HypA is a bacterial hydrogenase maturation factor that helps deliver nickel. The site considered here spans a helix near its N-terminus, a strand near its C-terminus and neighboring loops.

Target sequence: MHEYAVTKGLIAIAVEEARKAGASKITLIRLVIGDLSTVIDESVQMYFDMLSEGTVAHGSKLEFRRVSARFHCKDCGIEFEKPKIGFDCPKCGKMGMLTDSGKEFYIESMEIE

Starting antibody Fv: VH: QVQLVQSGAEVKKPGSSVKVSCKASGGSISTFAISWVRQAPGQGLEWMGWIFAVFGSINYAQKFQGRVIITADESSNTAYMELNSLKSEDTAVYYCAKMAFFLLKKSTLRLANVMDIWGQGTMVTVSS VL: DIVLTQTPLSLPVSLGDQASISCRSSQSLVDSDGNTYLHWYLQKPGQSPKLLIYKASNRDSGVPDRFSGSGSGTDFTLKISRVEAEDLGVYFCSQTLRIRSITFGAGTKLELK

Backbone model:
């Protein structure tokens, strides 16, 4: 049901923005989803196909772009991708701090006609 | 048309917290992102963070990480910004603002992260 | 963080003058999509900021054509061809290149001599 709620919201946003732009159809929606998100692309696609029926979004292609989780080392100042194990800075070995990267979920862009 | 109406002015002591509300009308807060921006008296604008509520997507400015909490309540159509451990330099007008999509080229709508609709502002005064 | 430096901080004018306000960015504001993420706001006395120019050169709806924005990369200019009383206030540039980091210039106060 998590994917149901976010997909319903996604459609509402897309339809409203298309309406404001005077569009008759949405052909493509580009989504950005962080790797730390529990959202599954196939579930979003399934709910989208169901819930978009009767809207200007129906029949749109969904593109999914995944964003890696990134950490910040306070001591070295670098950002680094989440290692397989732990959160240690690859440069100095101290524990990194999670950034906001990897928790994204938003509509980056959409194509309309 | 979307409108944003904020809660009233507050006077706070150092070390306390403030929670400012931002009620939307003419649209659901779950269908757009809300930014929070502050302006100290006679000073410029400082971005604090944004929320895209329906997705649970929240981003904080590094300066405020750990002190600011941005939330939304869909049932009341209201976003909130809470600032903790207040200091005198936190005295400012706090604004909420709606972020926008813009049409690019002929047929592409893109999230521009620009603020097209602003609340009226909430003065928060921190004094001992 | 991306630093925006505005000059001048105060711009005294007479009505009918041409005015020019500069905004300089510490890094390029052109994204991989070819768009420039530099915007201008006007804050009139006692009011909230209002969007004026988006993506360097595009006027928001209802903005008079005496306002024009130009520039690319790191150097940007807002021009007012003939200043009117309603144009008085503080002008801010803002960048939105990175979703996690939105910053503003310090502002330029346009005021009567």
């Amino acid at each position: 049901m998590h994917e149901y709620a976010v997909t319903k919201g996604l459609i509402a946003i897309a339809v409203e923005e298309a309406r404001k732009a005077g569009a008759s159809k949405i052909t493509l929606i580009r989504l950005v989803i962080g790797d730390l998100s529990t959202v599954i692309d196939e579930s979003v696609q399934m709910y989208f196909d169901m819930l978009s029926e009767g809207t200007v979004a129906h029949g749109s292609k969904l593109e999914f772009r995944r964003v890696s989780a990134r950490f910040h080392c306070k001591d070295c100042g670098i950002e680094f991708e989440k290692p397989k194990i732990g959160f240690d800075c690859p440069k100095c070995g101290k524990m990194g701090m999670l950034t906001d990267s990897g928790k994204e979920f938003y509509i980056e862009s959409m194509e309309i006609e | 048309q979307v409108q944003l109406v904020q809660s009233g002015a507050e006077v706070k002591k150092p070390g306390s917290s403030v929670k400012v509300s931002c009620k939307a009308s003419g649209g659901s807060i779950s269908t757009f992102a809300i930014s929070w921006v502050r302006q100290a008296p006679g000073q410029g604008l400082e971005w604090m963070g944004w929320i895209f509520a329906v997705f649970g997507s929240i981003n904080y400015a590094q300066k405020f990480q750990g002190r600011v909490i941005i939330t939304a309540d869909e049932s009341s159509n209201t976003a909130y910004m809470e600032l903790n451990s207040l200091k005198s330099e936190d005295t400012a007008v706090y604004y909420c603002a709606k972020m926008a999509f813009f049409l690019l080229k002929k047929s592409t709508l893109r999230l521009a992260n620009v603020m097209d609709i602003w609340g009226q502002g909430t003065m928060v005064t921190v004094s001992s | 963080d991306i630093v925006l430096t505005q000059t001048p901080l105060s711009l005294p004018v007479s009505l009918g003058d041409q005015a020019s306000i500069s905004c300089r960015s510490s890094q390029s504001l052109v994204d991989s999509d070819g768009n420039t993420y530099l915007h201008w706001y006007l804050q009139k006395p006692g009011q909230s900021p209002k969007l004026l120019i988006y993506k360097a050169s595009n006027r928001d709806s209802g903005v008079p054509d005496r306002f024009s924005g130009s520039g690319s990369g790191t150097d940007f200019t807002l021009k007012i061809s003939r200043v009117e009383a309603e144009d008085l206030g503080v002008y801010f540039c803002s960048q939105t290149l990175r979703i996690r980091s939105i910053t503003f210039g310090a502002g330029t106060k346009l005021e009567l001599k």

All structures and binding effects described here were computed, not measured. Residues are numbered sequentially along each chain; antibody residues are marked HC (heavy chain) or LC (light chain), and unmarked residues are HypA's. Each mutant was built from and compared with the best design so far, called the reference, which was initially the starting Fv.

The first mutant combined HC F52Q, L103I and L109S. HC F52 had touched I13 and Y106, HC L103 had grazed I112, and HC L109 had lain against E17, A21, M110 and I112. Benchmarked against the reference, it ranked lower for predicted binding. It could not be placed reliably, perhaps because two polar replacements removed hydrophobic surface.

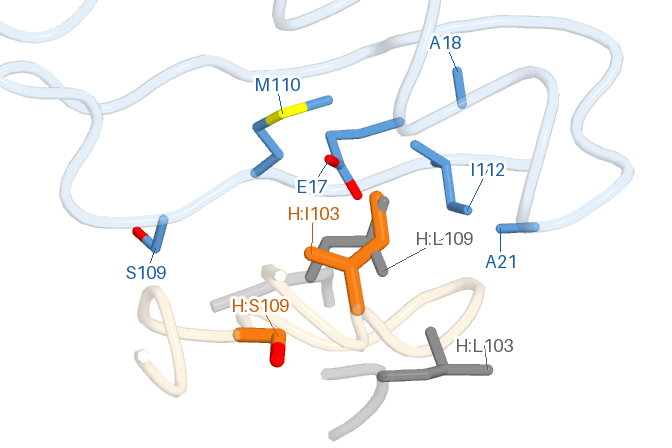
HC L109S and L103I near E17, A21, M110 and I112, with old side chains gray, new ones orange and target residues blue. Only one of the repeated predictions is pictured each time, with dashes for its possible hydrogen bonds; the text follows the consensus of the predictions, so the two can differ.

Next came HC F55M, S107K and T108E. HC F55 had contacted V6, L10, I13, F105 and Y106, while HC S107 hydrogen-bonded to the I112 backbone and HC T108 to E111. With these in place, the binder was predicted to roughly match the reference, which stayed. Methionine kept those contacts except V6, lysine kept the backbone bond, and glutamate traded E111 for a salt bridge with R30. Gains and losses may have balanced.

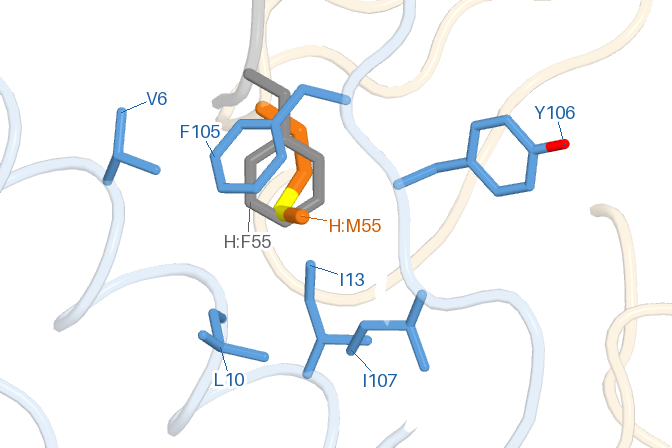
HC F55M among V6, L10, I13, F105 and Y106.

HC T31I and L109Y were joined by LC R100N. HC T31 had touched I13, HC L109 had sat between helix and strand, and LC R100 had formed a salt bridge with E79. In predicted standing, the set underperformed the reference. No dependable pose emerged; tyrosine's bulk or the lost charge pair could have contributed.

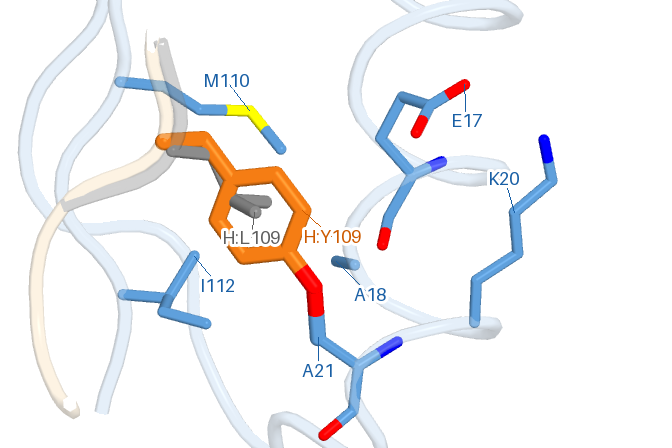
HC L109Y beside E17, A21, M110 and I112.

HC S107I and L109R altered residues whose backbones had bonded to I112 and M110, respectively. This mutant ranked far below the reference for predicted binding. Its position was uncertain, but a charged arginine plausibly suited the largely nonpolar surface of A21, M110 and I112 poorly.

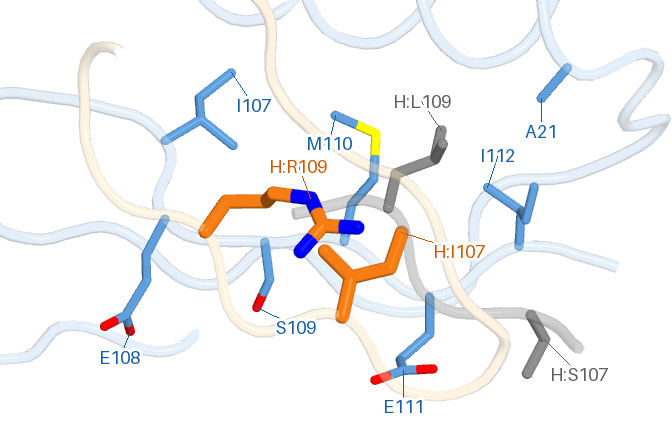
HC L109R and S107I near A21, M110 and I112, with the mutant laid onto the earlier design's pose.

Another mutant carried HC S57Q, F101N and L109W. HC S57 had touched F105, HC F101 had covered I13, E17 and I107, and HC L109 had nestled against A21 and M110. The resulting binder was expected to fall far short of the reference. Again the pose was unresolved. Removing one aromatic ring and crowding in another elsewhere could both have spoiled the fit.

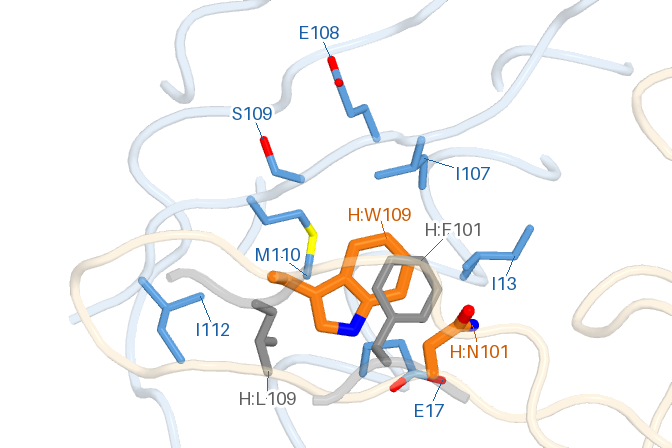
HC L109W and F101N near I13, E17, I107 and M110.

HC I58L, A100G and R110Y followed. HC I58 had brushed D100, HC A100 had no stable contact, and HC R110 had rested on S109. This set was predicted to outperform the reference and took its place. Tyrosine still met S109, but HC F102 took over E17 and I107 from HC F101 and also reached M110, while HC F52 lost Y106. Glycine's flexibility may have let the HC CDR3 loop resettle, although no replacement could be credited alone.

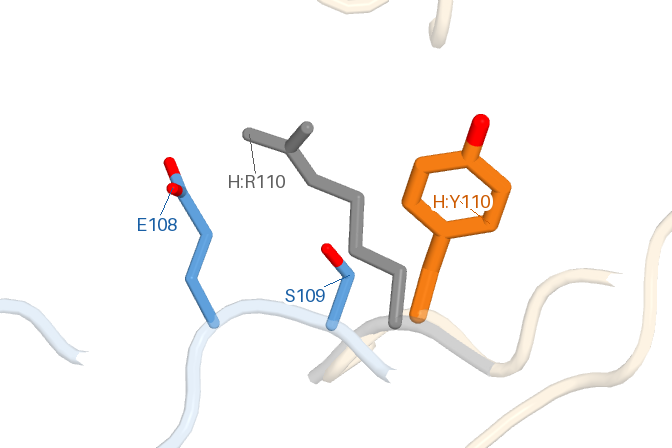
HC R110Y beside E108 and S109.

HC F52M, F102L and L111K changed residues that had touched, in turn, I13; E17, I107 and M110; and Y106 and E108. Against the new reference, the mutant ranked lower in computed binding. Leucine and lysine kept their predecessors' partners, but methionine scarcely reached I13 and HC F55 lost L10. Thinner hydrophobic coverage may have outweighed gains that included a salt bridge from HC D116 to K20.

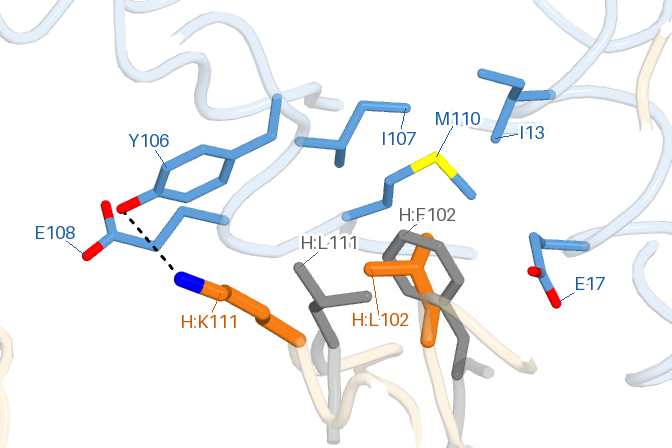
HC F102L and L111K near E17, Y106, I107, E108 and M110.

HC F52L was paired with HC L109Y, changing a contact with I13 and the leucine spanning helix and strand. With both in place, the binder was predicted to underperform the reference by a wide margin. It had no trustworthy pose. As in the earlier HC L109Y mutant, the ring may have been too large.

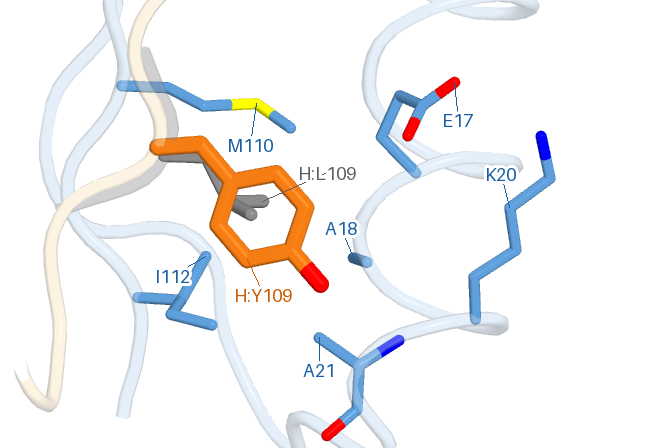
HC L109Y near E17, A18, A21, M110 and I112.

Then came HC G56E and L104K. The glycine had made no lasting contact, and the leucine had touched I112. The pair's predicted standing was above the reference, and both were carried forward. Glutamate gained a hydrogen bond to H2, a plausible source of the improvement, while lysine preserved the I112 contact, presumably through its long aliphatic stem.

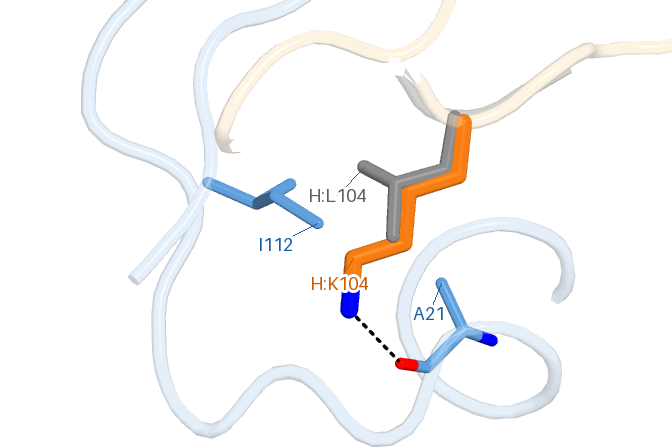
HC L104K near A21 and I112.

HC S107K and L109I were combined with LC R100K. The HC residues had bonded to the strand's backbone, with HC L109 also reaching E17; LC R100 now lay against S101 and the like-charged R70. Benchmarked against the reference, this mutant ranked far lower for predicted binding. The backbone bonds survived and LC K100 paired with E104, but isoleucine missed E17, HC F102 lost M110, and HC S57 lost its bond to K103. Isoleucine's branching near the backbone may have disturbed the fit.

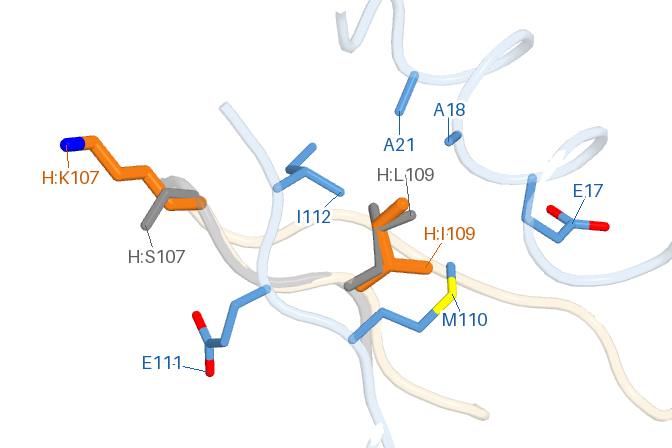
HC L109I and S107K near E17, A21, M110 and I112.

HC T31Y and F52K altered residues touching I13, and LC R100I removed the positive charge beside R70. The binder was expected to perform about as well as the reference, which was retained. Tyrosine added E16, lysine left I13 and only skimmed F105, and isoleucine met D100. Relief of charge repulsion may have offset the loss of hydrogen bonds to H2 and K103.

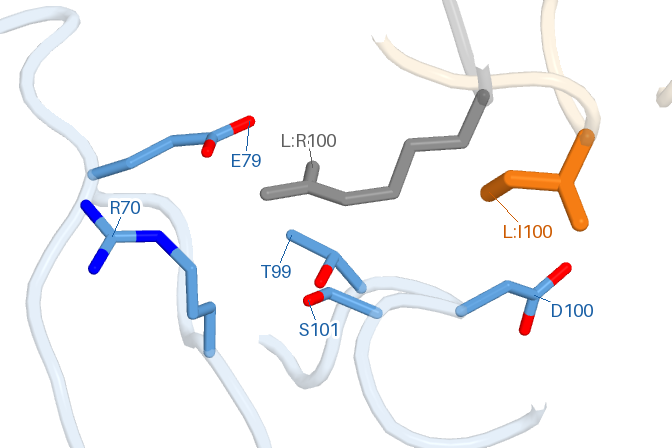
LC R100I near R70, D100 and S101.

HC N59P and L111I came with LC R100K. HC N59 had grazed D100, HC L111 had touched Y106 and E108, and LC R100 had adjoined R70 and S101. In predicted standing, the set fell far below the reference. Lysine again paired with E104, but isoleucine lost Y106 and the H2 bond disappeared. Proline may have distorted HC CDR2, though LC R100K, shared with another much weaker mutant, remained a suspect.

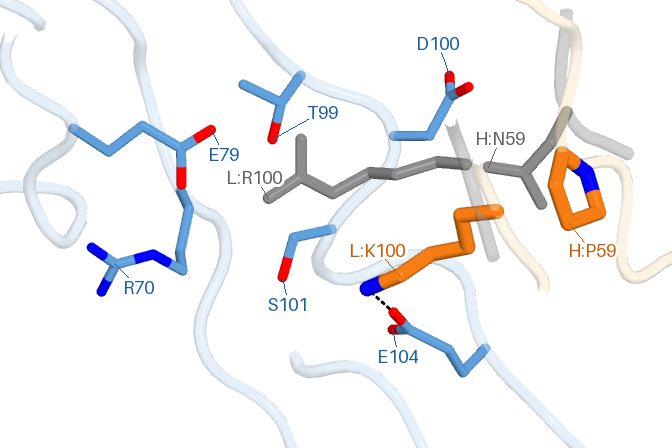
LC R100K and HC N59P near R70, D100, S101 and E104.

HC F52Y, N59L and Y110N replaced residues that had touched I13, D100 (lightly) and S109, respectively. This mutant ranked below the reference for modelled binding. Tyrosine reached Y106 and leucine met D100, K103 and E104, but asparagine made only glancing contact, and HC F102 lost E17, I107 and M110. Those losses around HC CDR3 probably outweighed the gains.

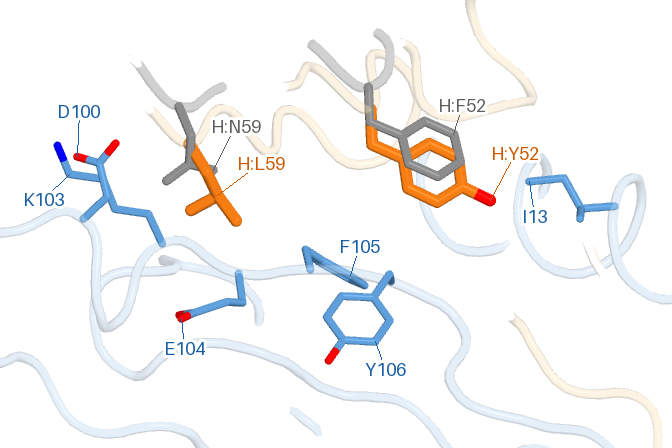
HC N59L and F52Y near I13, D100, K103, E104 and Y106.

HC S57G and L103V were tested with LC R98D. HC S57 had hydrogen-bonded to the K103 backbone; the other two had no persistent contacts. With these in place, the binder was predicted to outbind the reference and succeeded it. Glycine gave up that bond, but LC D98 formed a salt bridge with R70, HC N59 bonded to the G102 backbone, and LC I99 reached E104. Reversing a charge near R70 likely helped, despite LC D31 now lying near the like-charged E108.

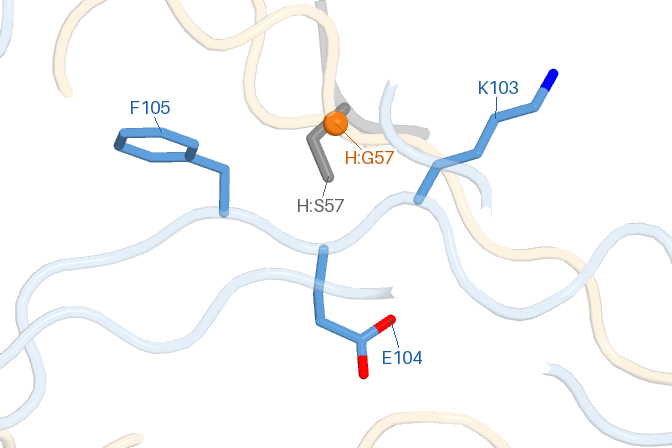
HC S57G beside K103, E104 and F105.

HC T31R and A53S were combined with LC A56V. Only HC T31 had a steady partner, I13. The set was predicted to stand about level with the reference and was not adopted. Arginine kept I13 and added A12 and a salt bridge with E16, while the others still made no steady contact. Such a bridge may gain little if exposed to water.

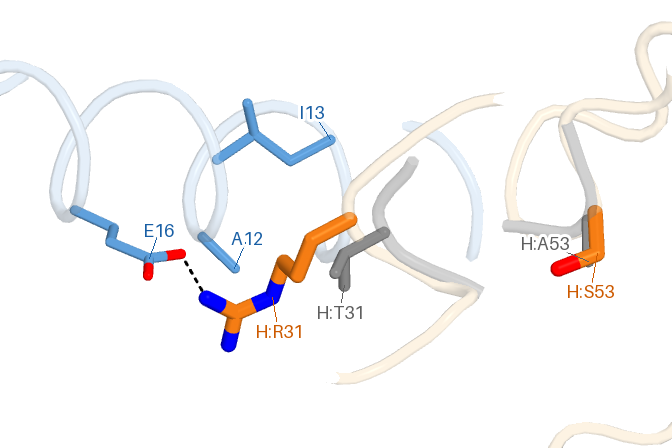
HC T31R and A53S near A12, I13 and E16.

HC T31R was also paired with HC F52Y, both at positions touching I13. This mutant ranked about equally with the reference for predicted binding, leaving it unchanged. Arginine again paired with E16 and tyrosine added Y106, so the contacts alone did not explain the absence of a gain.

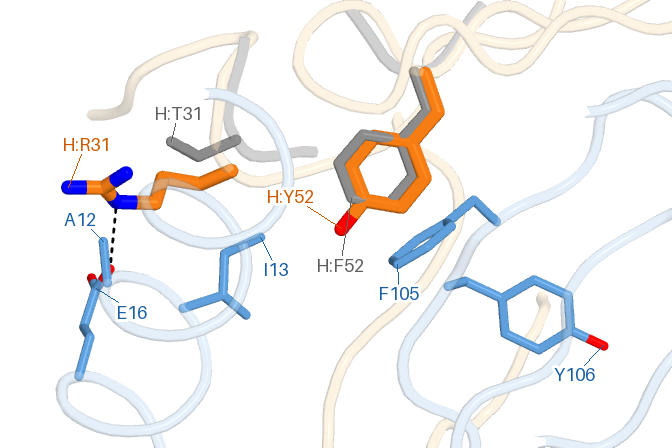
HC F52Y and T31R near A12, I13, E16 and Y106.

The best design carried HC G56E, S57G, I58L, A100G, L103V, L104K and R110Y, plus LC R98D. It ranked far above the start for predicted binding, with a confidently modelled interface.

Final sequence: VH: QVQLVQSGAEVKKPGSSVKVSCKASGGSISTFAISWVRQAPGQGLEWMGWIFAVFEGLNYAQKFQGRVIITADESSNTAYMELNSLKSEDTAVYYCAKMGFFVKKKSTLYLANVMDIWGQGTMVTVSS VL: DIVLTQTPLSLPVSLGDQASISCRSSQSLVDSDGNTYLHWYLQKPGQSPKLLIYKASNRDSGVPDRFSGSGSGTDFTLKISRVEAEDLGVYFCSQTLDIRSITFGAGTKLELK

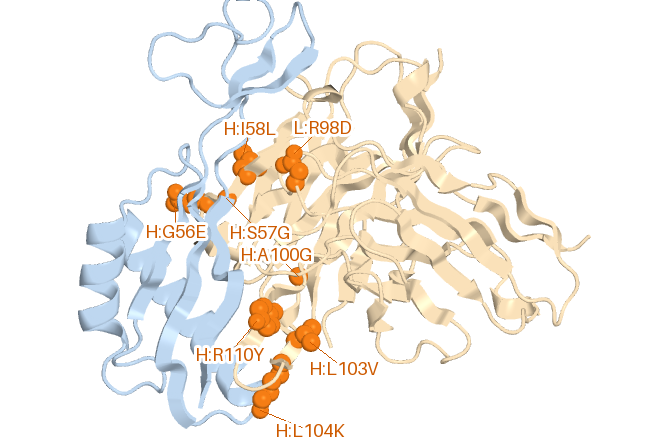
The whole final complex, with HypA pale blue, the antibody pale orange and side chains that differ from the start as orange spheres.

Against HypA, the predictions favored an HC CDR3 that paired with the C-terminal strand, through backbone bonds from HC S107, L109 and L111 to I112, M110 and E108. Leucine appeared best suited to HC 109: every mutant with a smaller, larger, charged or differently branched residue there fared worse, although each carried other replacements. Hydrophobic coverage came from HC F55 over V6, L10, I13 and F105, HC F52 over I13, HC F102 over I107 and M110, and HC L111 over Y106. Methionine at HC 55 and tyrosine at HC 52 seemed tolerable.

Around this core, the predictions favored glutamate at HC 56 facing H2, aspartate at LC 98 facing R70, and tyrosine at HC 110 over S109, each gained as part of a set. Extra contacts from HC 31 to E16 brought no evident benefit. The changes to avoid were those that disturbed HC L109 or pulled HC F102 from its patch, and possibly lysine at LC 100, since a new salt bridge did not by itself ensure better predicted binding.